The target was the late promoter transcription accessory protein from Caudoviricetes.

Target sequence: MILKQLVEISSTLQCSLFEAASIYCEEHDLEQEAFVQILDKHVLDQIRNSAVQDRKVRKCIQEPTATLF

Starting minibinder sequence: SPMVRAAERFLELLDELPDGASASEALLPNLWVILDFAANAGKPALARNAHHRKFLRQEIRRASREGENVKERAKEAGREVIEAAEEEDRRNPN

Co-folded model of the target and the binder:
Amino acid sequence: MILKQLVEISSTLQCSLFEAASIYCEEHDLEQEAFVQILDKHVLDQIRNSAVQDRKVRKCIQEPTATLF
Amino acid sequence: SPMVRAAERFLELLDELPDGASASEALLPNLWVILDFAANAGKPALARNAHHRKFLRQEIRRASREGENVKERAKEAGREVIEAAEEEDRRNPN
Repeated sequence: MILKQLVEISSTLQCSLFEAASIYCEEHDLEQEAFVQILDKHVLDQIRNSAVQDRKVRKCIQEPTATLF
Repeated sequence: SPMVRAAERFLELLDELPDGASASEALLPNLWVILDFAANAGKPALARNAHHRKFLRQEIRRASREGENVKERAKEAGREVIEAAEEEDRRNPN
């Protein structure tokens, strides 16, 4: 099951599901569109939500006013 | 054009990356655009412009392999996609 493999990558490398999805594509030489095409909606939504959180974290780090959480 | 908007979004996300971004980091904006497109327009819509996104991935990987500046090449490739997508729209307007 693809989600299980993404969780394993995320746990092993201490990265988000979004980052794990990119790593998975590169390790298996998969085109990103092909990878997304085989995902069910729940997995796709989980990865997308992970990417949203990654972007929020990056913006907080770049802004002058720091956020503790 | 959806592909032009997607490429503009890709370029915006690239600007948030450090100048020394790796191929892995530059591929994250491309994956984000694909995920956003699938969520909003549905999976069948992905196929319409797959060749442009494949081009971006290929150029990012090639730049990394050849030791070129990955972020700068990705930005150039994104602008090339915009030009190509606009040309396609002129040939096949609807």

All structures and binding effects described here, however plausible, were computed rather than measured.

The first design carried N30Y in helix 2 of the binder, where N30 hydrogen-bonded to target Q32. The substitution was predicted to make the binder bind worse than the starting design. Y30 could not be placed reliably; its ring may have been too bulky to reproduce the short amide's hydrogen bond.

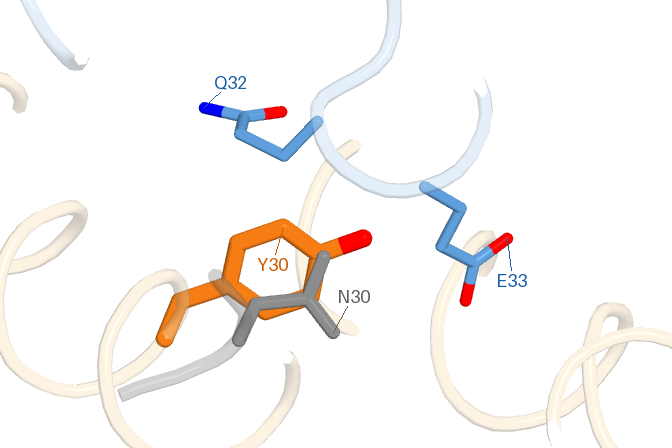
N30Y beside target Q32 and E33, with the old side chain in gray, the new one in orange and target residues in blue. These views use one predicted model apiece and draw its polar contacts as dashes; the discussion ignores those that don't recur across predictions.

R9W, also made in the starting design, replaced a helix 1 arginine lying close to the like-charged target R55. This variant showed a large loss of predicted affinity. No dependable binding pose emerged. Removing a repulsion would ordinarily help, so the contacts did not explain the result.

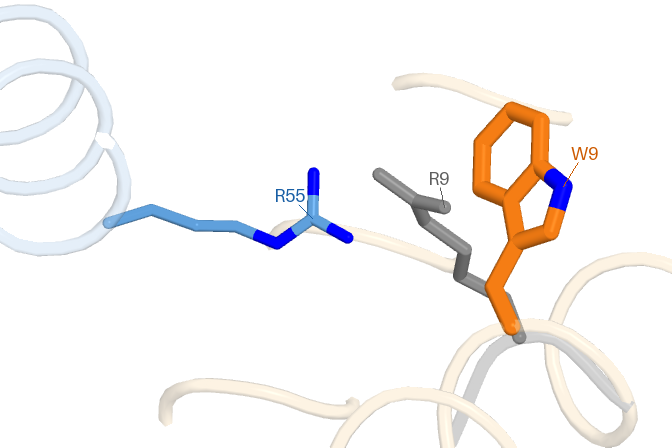
R9W laid onto the starting pose, near target R55.

L46I changed a helix 3 leucine that rested against target Q37. It was a large loss for predicted binding, and the modelled complex was uncertain. Isoleucine branches next to the backbone, which may have suited the helix and this contact less well.

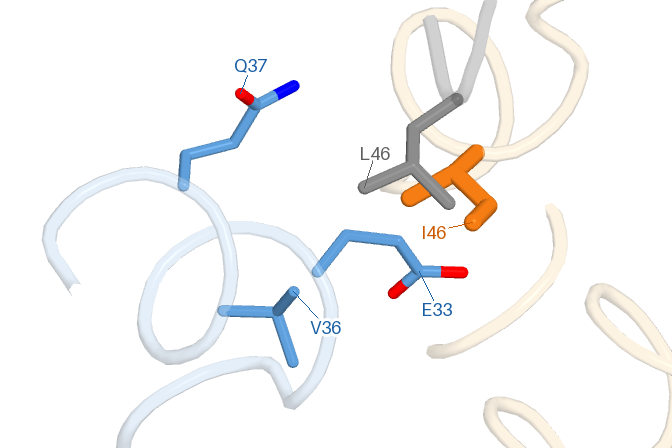
L46I laid onto the starting pose, with target E33, V36 and Q37.

L28I made the same exchange in helix 2, where L28 lay against target F18 and E19. Under L28I, computed affinity fell sharply. The new contacts could not be assigned, but because the two residues are equal in size and similarly hydrophobic, leucine's shape probably mattered.

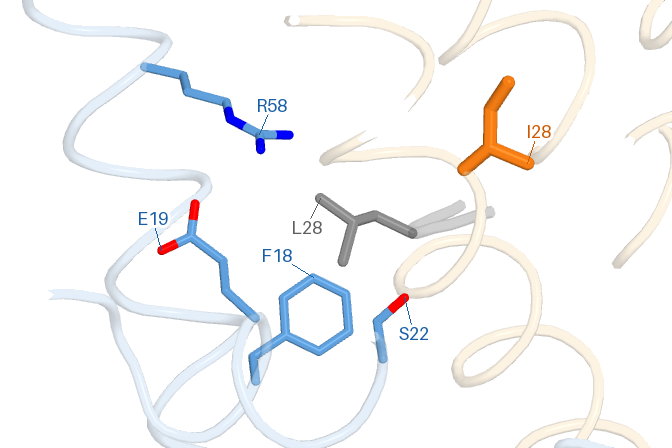
L28I superimposed on the starting pose, with target F18, E19, S22 and R58.

W32R replaced the helix 2 tryptophan that covered target F18, A51 and V52. The resulting binder was predicted to bind far worse, and its position on the target was unresolved. A flexible, charged side chain was presumably a poor replacement for a broad ring on this nonpolar patch.

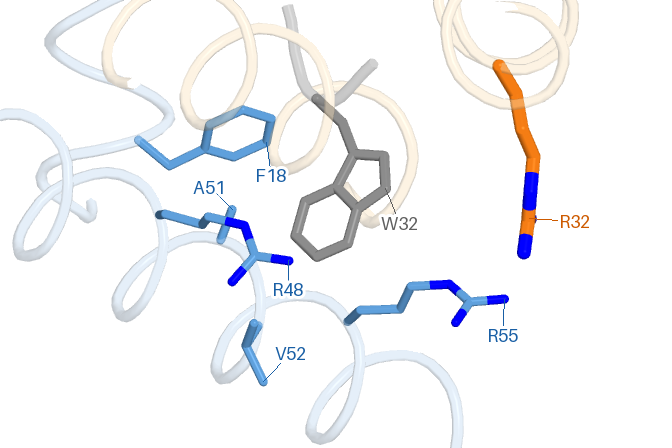
W32R laid onto the starting pose, among target F18, R48, A51, V52 and R55.

L31Y altered a helix 2 leucine that nestled among target F18, A21, S22 and Q32 and hydrogen-bonded to Q32 through its backbone. The variant gave a loss in predicted affinity. Y31 had no well-defined placement, and its larger, hydroxyl-tipped ring may have crowded the site.

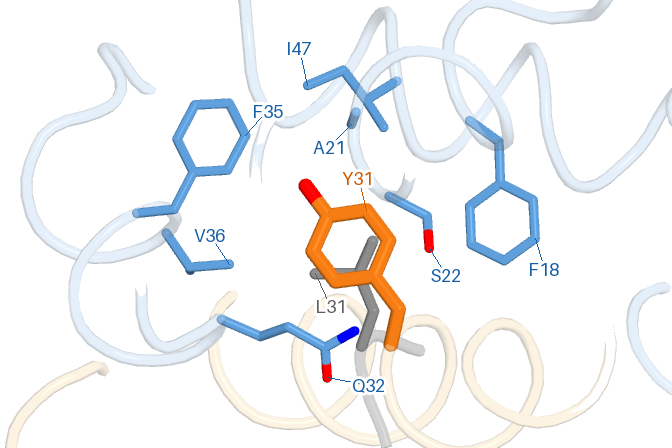
L31Y with target residues including F18, A21, S22 and Q32.

R57V changed a helix 3 arginine that formed salt bridges with target E26 and D29, hydrogen-bonded to the L30 backbone and lay along E31. R57V was a major loss for modelled binding. No trustworthy pose was obtained. Valine, short and nonpolar, probably left the target's polar groups here without a hydrogen-bonding partner.

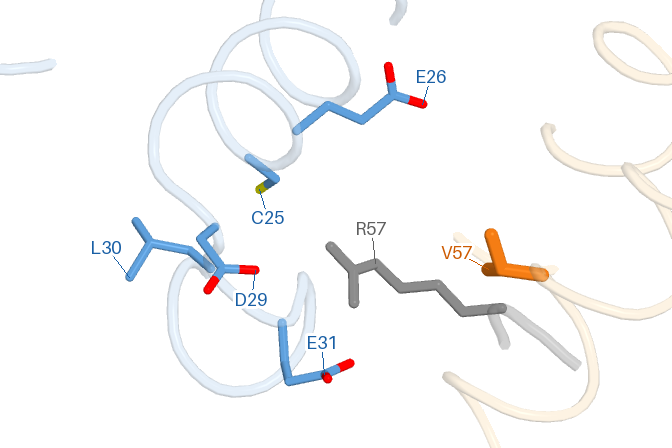
R57V facing target C25, E26, D29, L30 and E31.

The starting sequence remained the best design so far, and W32L returned to its tryptophan over target F18, A51 and V52. Under this substitution, predicted affinity moved steeply downward. The contacts of L32 were uncertain. Taken with W32R, the result suggested that the patch needed a large, flat surface as well as hydrophobicity.

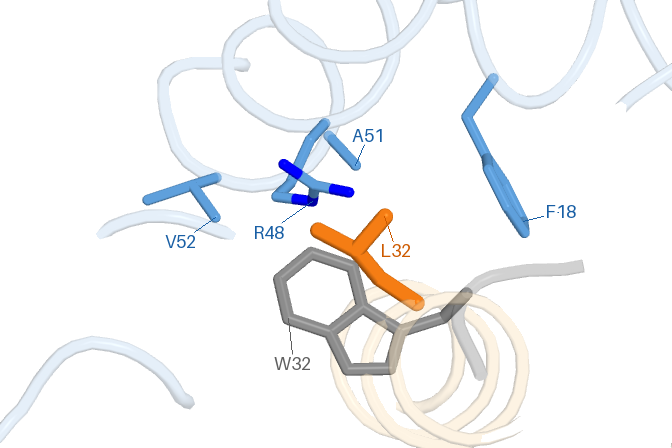
W32L beside target F18, R48, A51 and V52.

L28V shortened the binder leucine that touched target F18 and E19. It was computed to weaken binding, and left the docking arrangement in doubt. Valine, like isoleucine, branches at the β-carbon, so both substitutions may have sacrificed leucine's fit and its preference for a helix.

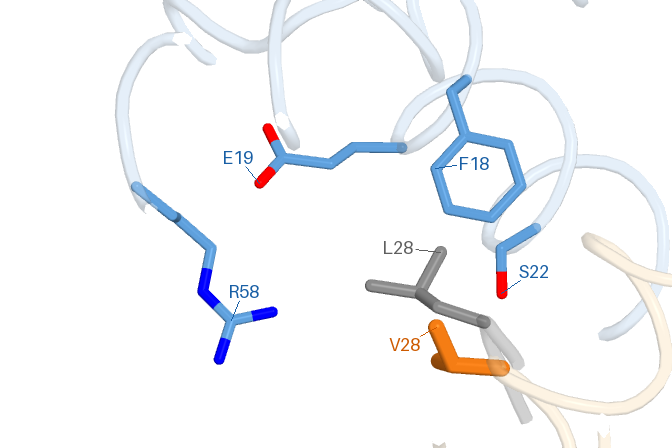
L28V near target F18, E19, S22 and R58.

I34R replaced a helix 2 isoleucine seated against target Q32, E33 and V36. This design yielded a large predicted affinity loss. R34 could not be located with confidence. Any attraction to target E33 apparently failed to make up for the loss of compact nonpolar packing.

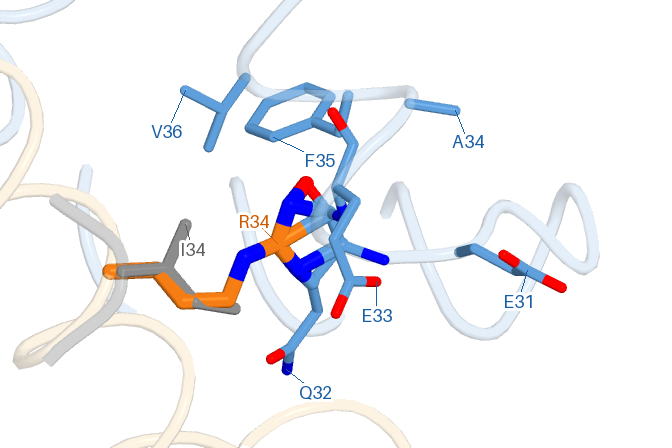
I34R alongside the target segment from E31 to V36.

L31V put a smaller residue in place of the binder leucine surrounded by target F18, A21, S22 and Q32. It was a severe loss for predicted binding, with no reliable geometry for the complex. Valine may have underfilled a site that tyrosine overfilled.

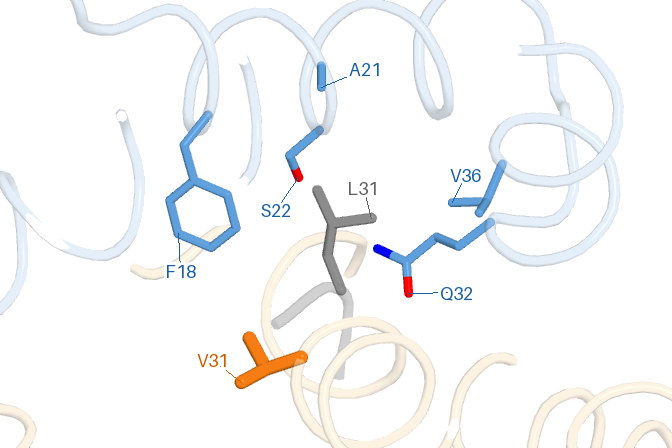
L31V overlaid on the starting pose, with target F18, A21, S22, Q32 and V36.

L17E introduced a charge at a binder loop residue that had no consistent contact with the target. Under L17E, modelled affinity dropped markedly, and the pose became uncertain. Interface contacts offered no explanation, although L17 might have supported the binder's own fold.

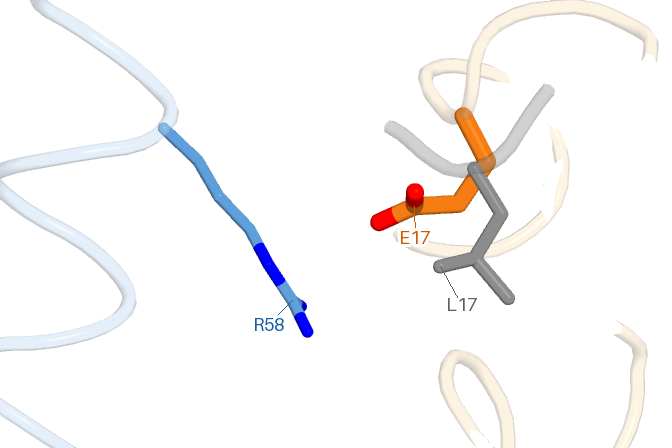
L17E laid onto the starting pose, with target R58.

N30H revisited the binder asparagine that hydrogen-bonded to target Q32. The substitution was expected to make binding far weaker. No contacts could be established for H30. Histidine and tyrosine can both form hydrogen bonds, so the size and geometry of the asparagine amide were likely what mattered.

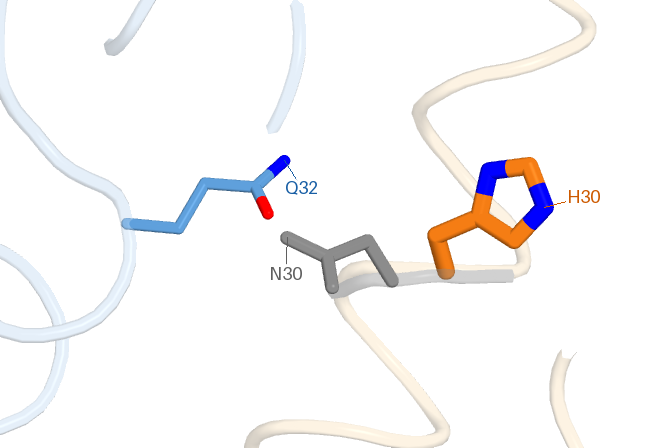
N30H superimposed on the starting pose, beside target Q32.

L35P replaced a helix 2 leucine in contact with target F18 and I47. The variant showed a steep loss of computed affinity and had no settled pose. Proline lacks a backbone amide hydrogen and probably distorted the main interface helix, besides giving up hydrophobic contact.

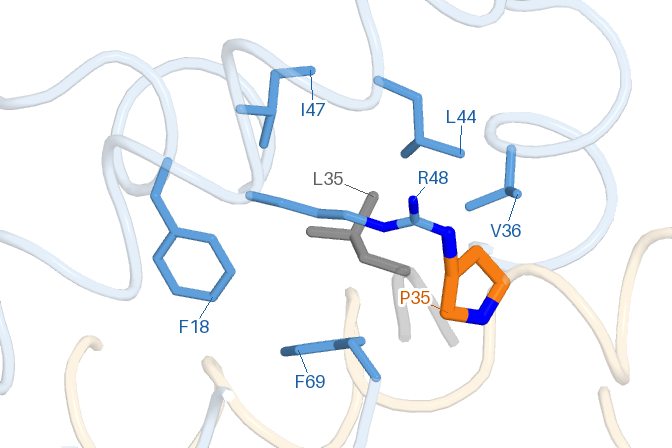
L35P with target residues including F18, V36, L44, I47 and R48.

R57Q, again made in the starting design, placed a neutral amide where binder R57 had paired with target E26 and D29 and touched L30 and E31. R57Q was a large gain for predicted binding and became the best design so far. Q57 hydrogen-bonded to target E26 and the backbone of L30 and Q32, and lay against E31 and Q32. The pose also shifted, bringing binder F10 onto target L68 and F69, and binder L13 onto target C60. Binder R9 moved away from target R55, while binder K43 lost its hydrogen bond to the target V36 backbone and that from its own backbone to Q37. Considered with R57V, this suggested that well-placed hydrogen bonds mattered more here than charge, although the shift may also have contributed.

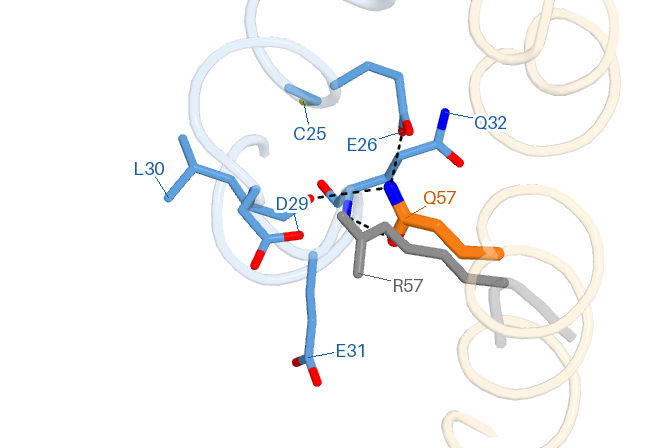
R57Q facing target C25, E26, D29, L30, E31 and Q32.

R53F was added to the R57Q design, in which R53 of helix 3 formed a salt bridge with target E33 and leaned on F69. Under R53F, predicted affinity moved upward, and the substitution was kept. F53 only grazed target E33. The pose shifted again: binder E16 formed a salt bridge with target R55, binder W32 came against R55, and binder R9 returned to its vicinity. The contacts of binder F10 and L13 with target L68, F69 and C60 were lost. Since F53 itself touched so little, the benefit may have come from this repositioning.

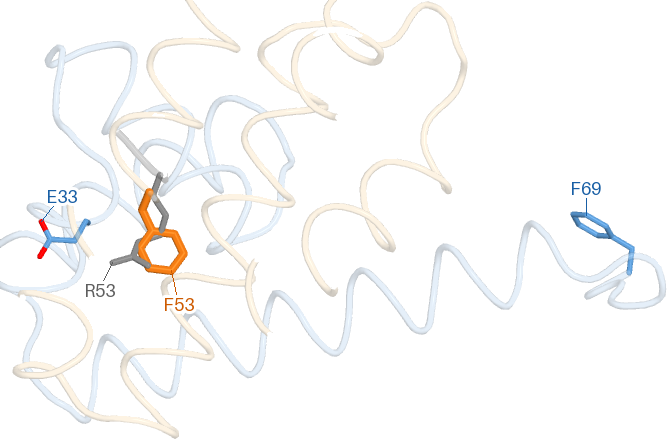
R53F with target E33 and F69.

The best design overall combined R53F and R57Q. It had a confidently modelled interface and was predicted to bind far better than the starting design.

Final minibinder sequence: SPMVRAAERFLELLDELPDGASASEALLPNLWVILDFAANAGKPALARNAHHFKFLQQEIRRASREGENVKERAKEAGREVIEAAEEEDRRNPN

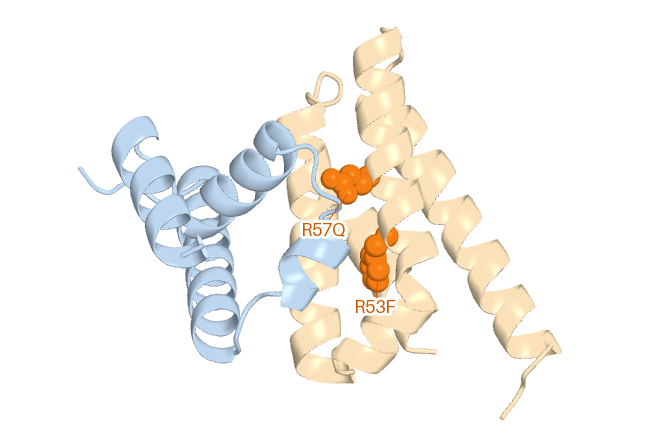
The final complex, with the target in pale blue, the binder in pale orange and the substituted side chains F53 and Q57 as orange spheres.

Taken together, the predictions favored a binder whose helix 2 presented a closely fitted hydrophobic face around target F18. This meant leucine at binder positions 28, 31 and 35, tryptophan at 32 over target A51 and V52, and isoleucine at 34 against target V36. Along the polar edge, they favored neutral amides, with binder N30 meeting target Q32 and binder Q57 meeting target E26 and the nearby backbone. Phenylalanine was preferred to arginine at 53, though it was tested only alongside Q57. Salt bridges bordered the modelled interface, linking binder E16 to target R55 and R58, binder D36 to target R48, binder K54 to target E31, and binder R61 to target E26 and D29; these positions were not varied.

The predictions disfavored β-branched replacements for binder leucines 28, 31 and 46, rings at 30 or 31, arginine at 32 or 34, leucine at 32, valine at 57 and proline within helix 2. They also favored keeping binder R9 and L17, for reasons the contacts did not reveal.